The target is a putative damage-inducible protein, DinB, from Marinoscillum. Its binding site spans helices and neighboring loops, against which a 69-residue minibinder lays three strands.

Target sequence: MNLREIIDQLNEVYDGEPWFGNSISTYLQEIEPELLSKHLGTGHSIGQIISHMIAWREYVIGKLTGLDLKIEVGGENDWESRQFEPADKTELYSKFKSTQKRLNSLLSEHTDELLGKTVPNHTITFEKLLCGIIQHDIYHLGQIYLLKSSK

Starting binder: GSMSLAEVLRELERRGLSTKEVRELLREIAKNPDAKVRIFLEEDFLMVIVRIGYRYFVKFIKLIPASEQ

All structures and binding outcomes here are computed predictions, not measurements. Each mutant makes its swaps in the running best, initially the starting binder.

In the binder's second strand, Arg51 forms a salt bridge with target Asp68 and touches Leu69. What does R51P do?

Prediction: The predicted effect is strongly negative, and no reliable bound arrangement emerges. Proline lacks a backbone NH and probably disrupts the strand.

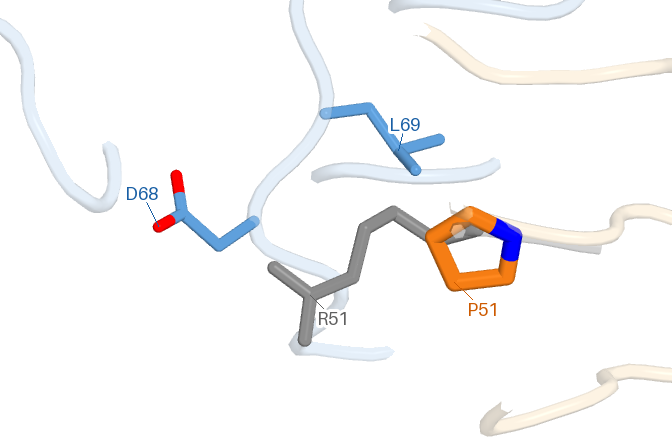
R51P near target Asp68 and Leu69, with the old side chain gray, the new one orange and target residues blue. In every panel, a dashed line is a polar contact in that particular model; the description keeps to bonds found in a majority of the models.

Binder Tyr54, in a loop, only grazes target Lys70. How does Y54D fare?

Prediction: Predicted affinity is much higher, and this mutant becomes the running best. Asp54 also just brushes Lys70, so contacts do not explain the gain, though longer-range attraction to the lysine may contribute.

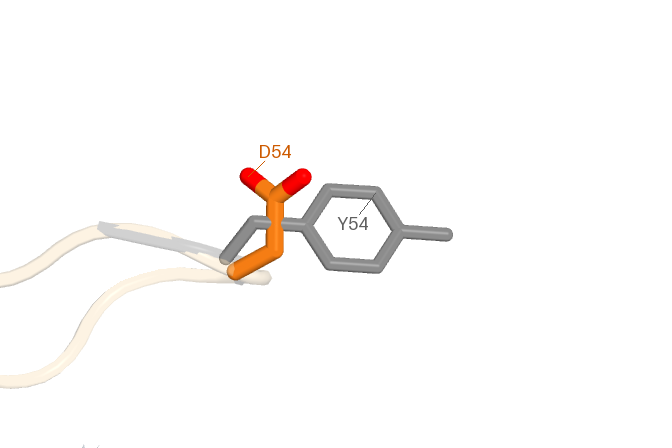
Y54D, with no target residue close enough to draw.

Ile49, in the binder's second strand, rests against target Leu67 and Leu69. What follows from I49K?

Prediction: The mutant is far less likely to bind, by the model, and cannot be placed with confidence. A charge is probably costly beside these leucines.

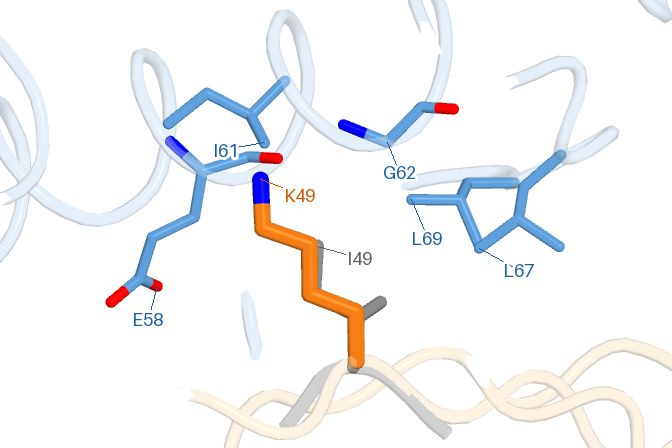
I49K laid onto the earlier pose, with target Glu58, Ile61, Gly62, Leu67 and Leu69.

Third-strand Tyr56 of the binder contacts target Leu69, Lys70, Ile71 and Asn77, with a backbone hydrogen bond to the last. What happens with Y56I?

Prediction: The swap is predicted to destabilize the complex greatly, leaving its geometry uncertain. Isoleucine likely cannot span this target loop as the aromatic ring does.

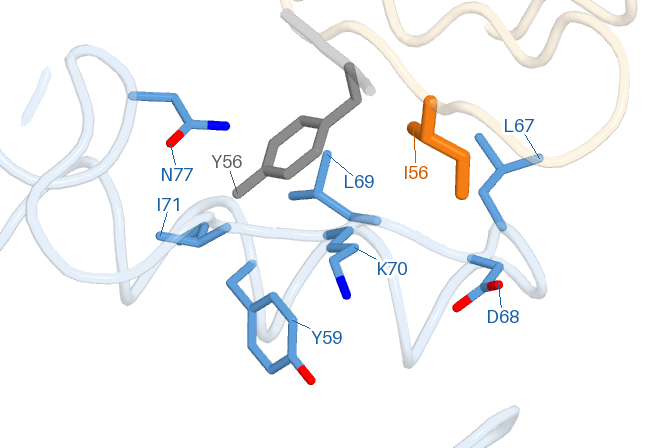
Y56I with nearby target residues, including Leu69, Lys70, Ile71 and Asn77.

Lys36, in the binder's first strand, touches target Leu67 and pairs with Asp68. What does K36R change?

Prediction: Predicted affinity is about the same, so Lys36 stays. Arginine keeps both contacts, as suits a similar charge. New hydrogen bonds from binder Arg36 and Arg51 to the target backbone at Gly66 and Asp68 bring no evident benefit.

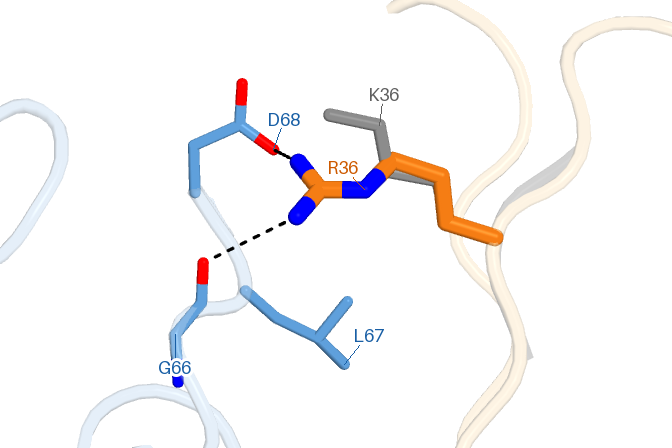
K36R beside target Gly66, Leu67 and Asp68.

The binder's first-strand Phe40 lies against target Ile61, Thr65 and Arg102, while its third-strand Arg55 has no steady partner. How does F40H+R55K fare?

Prediction: The pair is predicted to be very damaging, with no dependable binding mode. A smaller, more polar ring at position 40 is a plausible cause, but neither swap is tested alone.

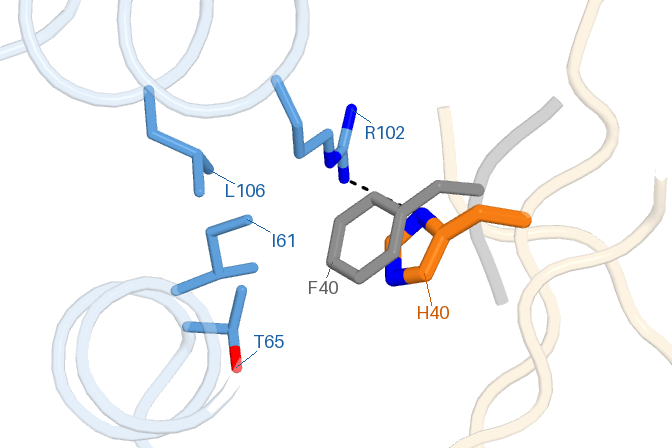
F40H among target Ile61, Thr65, Arg102 and Leu106.

Val58, in the binder's third strand, touches the target's Glu58. What is the effect of V58E?

Prediction: Predicted affinity is far lower, and the binder finds no convincing placement. The two neighboring glutamates probably repel each other.

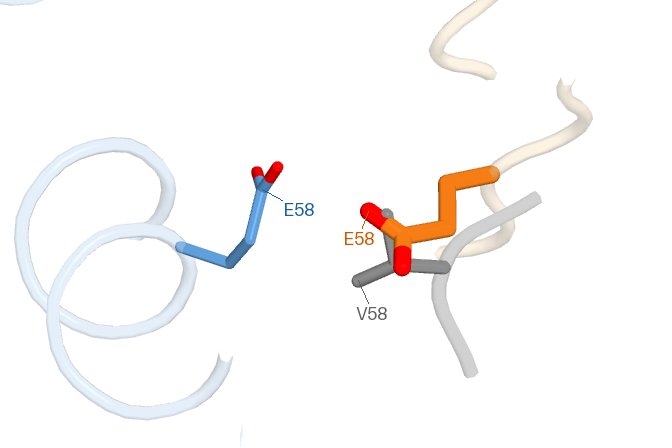
Binder swap V58E beside target Glu58.

Farther along that strand, binder Phe60 meets target Glu58 and Lys95. What about F60P?

Prediction: The swap is predicted to destabilize the complex severely, and no trustworthy structure results. Proline removes the ring's packing and likely distorts the strand too.

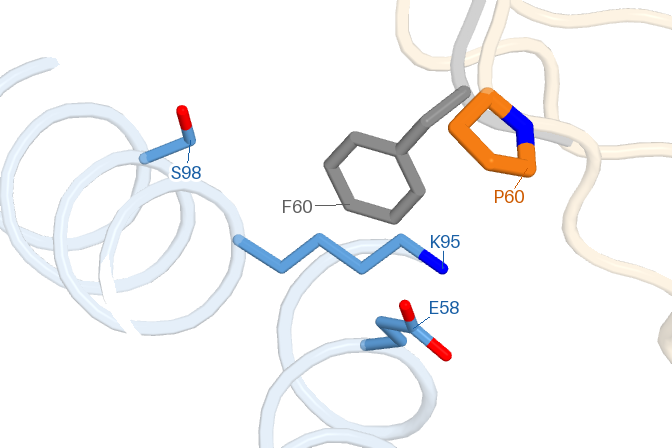
F60P laid onto the earlier pose, with target Glu58, Lys95 and Ser98.

Binder Arg51 lies against target Asp68 and Leu69, salt-bridging the aspartate. What does R51A do?

Prediction: The predicted effect is strongly positive, and the swap is carried forward. Ala51 touches target Leu67, and binder Asp54 gains packing and a backbone hydrogen bond with target Lys70. Binder Met47 and Tyr56 lose contact with target Ile61 and Lys70, respectively. The long, charged arginine may have suited this loop poorly despite its salt bridge.

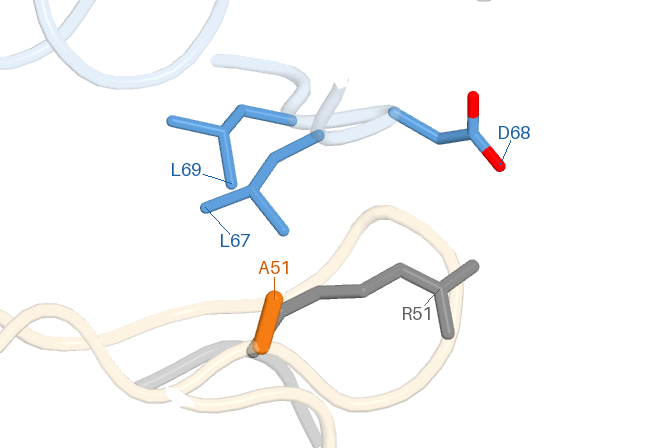
R51A near target Leu67, Asp68 and Leu69.

Binder loop residue Glu42 touches target Ser98 and salt-bridges Arg102, while second-strand Phe45 covers target Ser94, Lys95 and Ser98. What comes of E42Y+F45Q?

Prediction: By the model, this mutant is much less likely to bind, and its position is unresolved. Losing the charge pair, the Phe45 packing or both could be responsible.

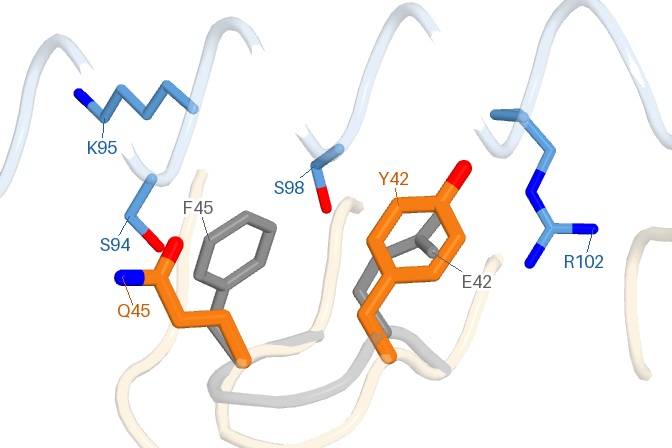
E42Y+F45Q laid onto the earlier pose, with target Ser94, Lys95, Ser98 and Arg102.

What if E42D shortens that same binder glutamate beside target Ser98 and Arg102?

Prediction: The swap is predicted to be tolerated, without gain, and Glu42 stays. Aspartate keeps the salt bridge and hydrogen-bonds to Ser98, amid packing shifts elsewhere. Either acid seems to serve here.

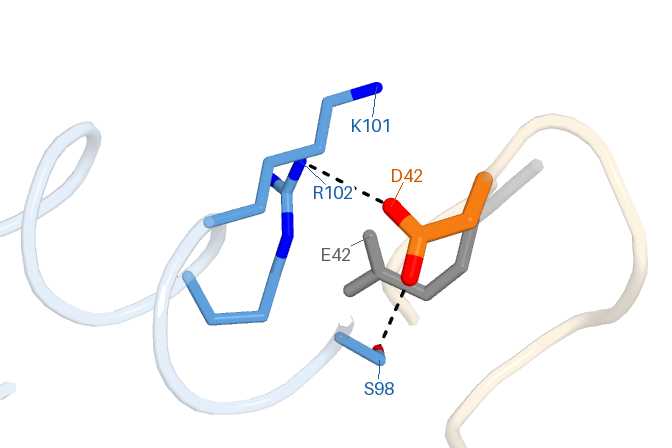
E42D near target Ser98, Lys101 and Arg102.

Binder loop residue Asp44 hydrogen-bonds to target Ser94. How does D44N compare?

Prediction: The predicted effect is neutral, leaving the running best unchanged. Asn44 has no steady partner, and binder Phe45 loses target Lys95, suggesting that these contacts contribute little.

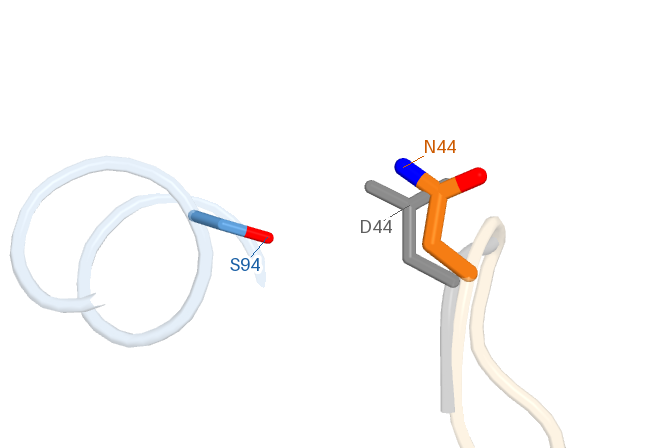
D44N beside target Ser94.

Binder Phe45 rests on target Ser94, Lys95 and Ser98. What follows from F45L?

Prediction: Predicted affinity hardly changes, and the swap is not kept. Leucine reaches only Ser94, while binder Met47 gains target Ile61 and Thr99. A ring at position 45 appears dispensable.

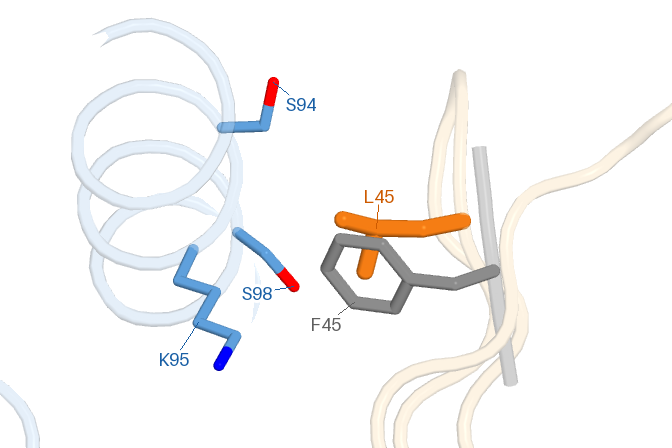
F45L near target Ser94, Lys95 and Ser98.

The binder's terminal Gly1 makes a backbone hydrogen bond to target Glu109, and its Phe60 touches target Glu58 and Lys95. What does G1S+F60W do?

Prediction: The pair is predicted to stabilize the complex and joins the running best. Ser1 keeps the backbone bond. Trp60 retains the old contacts, hydrogen-bonds to target Glu58 and reaches Ser98 and Thr99. Binder Leu41 gains a backbone bond to target Arg102, while binder Phase45 leaves target Ser94 and Ser98. The larger ring and its NH may explain the gain, although the swaps are not separated.

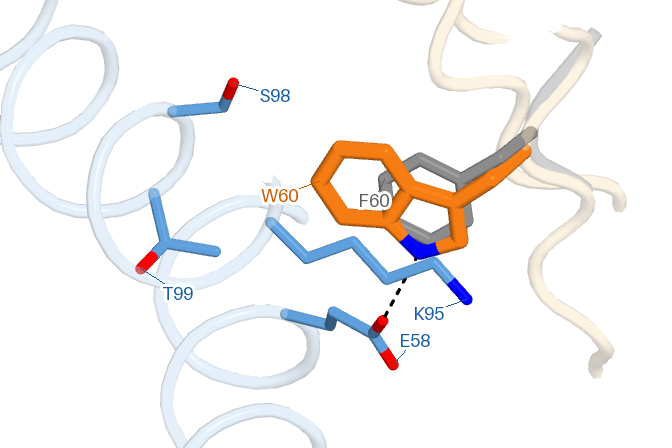
F60W among target Glu58, Lys95, Ser98 and Thr99.

Binder Phe40 still contacts target Ile61, Thr65 and Arg102, and binder Arg55 now salt-bridges target Glu76. How does F40W+R55K fare?

Prediction: The mutant is about as likely to bind, by the model, and is not adopted. Trp40 keeps the same partners, while Lys55 loses the bridge. This tolerance points toward histidine as the trouble in F40H+R55K.

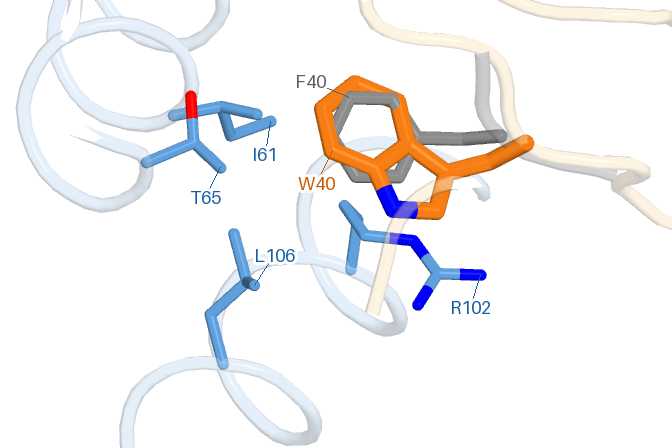
F40W among target Ile61, Thr65, Arg102 and Leu106.

With binder Phe40 on that patch and binder Glu42 against target Ser98 and Arg102, what does F40N+E42Q do?

Prediction: The predicted effect is negative. Asn40 touches only target Arg102, and Gln42 contacts target Ser98 and Lys101 without a salt bridge. Reduced nonpolar packing and the missing charge may both matter.

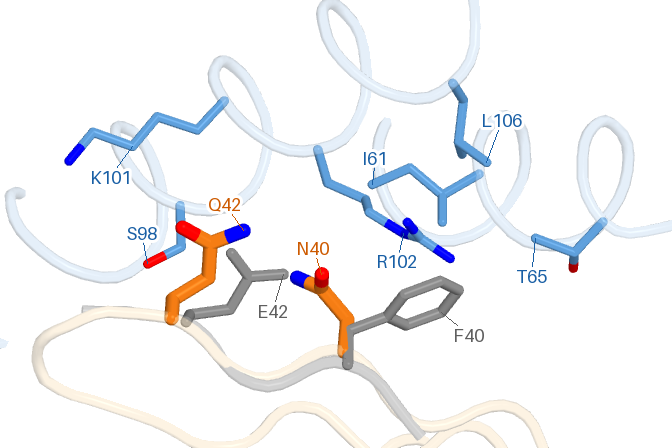
F40N+E42Q with target Ile61, Thr65, Ser98, Lys101, Arg102 and Leu106.

Binder Glu42 pairs with target Arg102, and binder Asp54 meets target Lys70 through packing and a backbone bond. What happens with E42D+D54K?

Prediction: Predicted affinity is lower. Asp42 hydrogen-bonds to target Ser98 but lacks the salt bridge, while Lys54 keeps the backbone bond and reaches target Asn121. Since E42D alone is tolerated in an earlier design, charge reversal near Lys70 is the likelier cause, though the lost bridge may contribute.

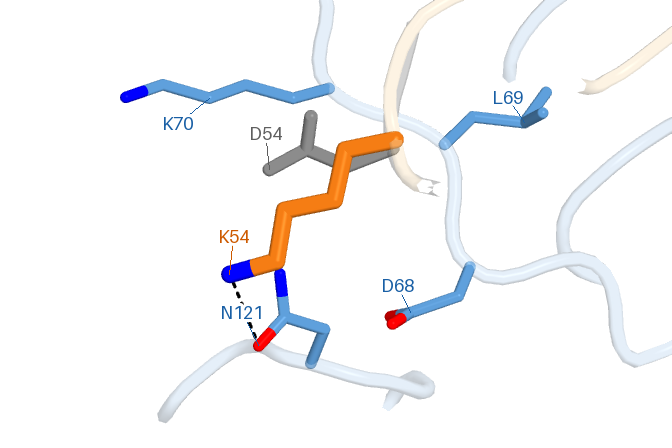
D54K near target Asp68, Leu69, Lys70 and Asn121.

Binder loop residue Glu43 salt-bridges target Lys97 and Lys101, and binder Ala51 touches target Leu67. What about E43D+A51L?

Prediction: The pair is predicted to be tolerated, with no advantage, and is not kept. Asp43 retains only the Lys101 bridge, and Leu51 contacts target Asp68 and Leu69. Binder Asp54 loses its hold on target Lys70, so that contact alone probably does not explain the R51A gain.

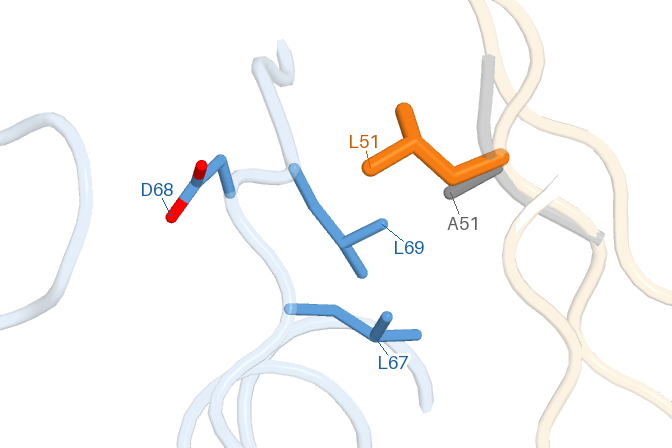
A51L near target Leu67, Asp68 and Leu69.

The best design overall carries G1S+R51A+Y54D+F60W, with a confidently modelled interface and much higher predicted affinity than the start.

Final binder: SSMSLAEVLRELERRGLSTKEVRELLREIAKNPDAKVRIFLEEDFLMVIVAIGDRYFVKWIKLIPASEQ

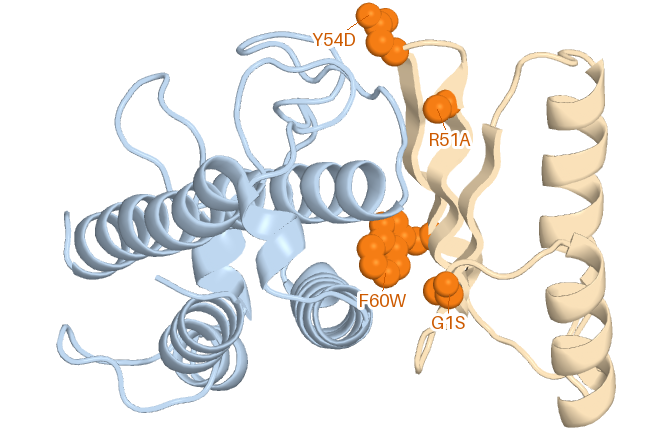
The final complex, with the target pale blue, the binder pale orange and side chains that differ from the start as orange spheres.

Against this target, the predictions favor binder strands with an aromatic and nonpolar face: phenylalanine or tryptophan at 40, Ile49, Tyr56, Val58 and an aromatic residue at 60, where tryptophan does best in the company of Ser1. Position 51 suits alanine better than arginine and appears to accept leucine.

In the binder's loops, the predictions favor aspartate at 54 and, less certainly, an acid at 42 facing target Arg102. Binder positions 36, 43, 44, 45 and 55 tolerate the modest swaps tried. The things to avoid are proline in the strands, lysine at 49, glutamate at 58, isoleucine in place of the ring at 56 and, probably, smaller polar residues at 40 or a positive charge at 54.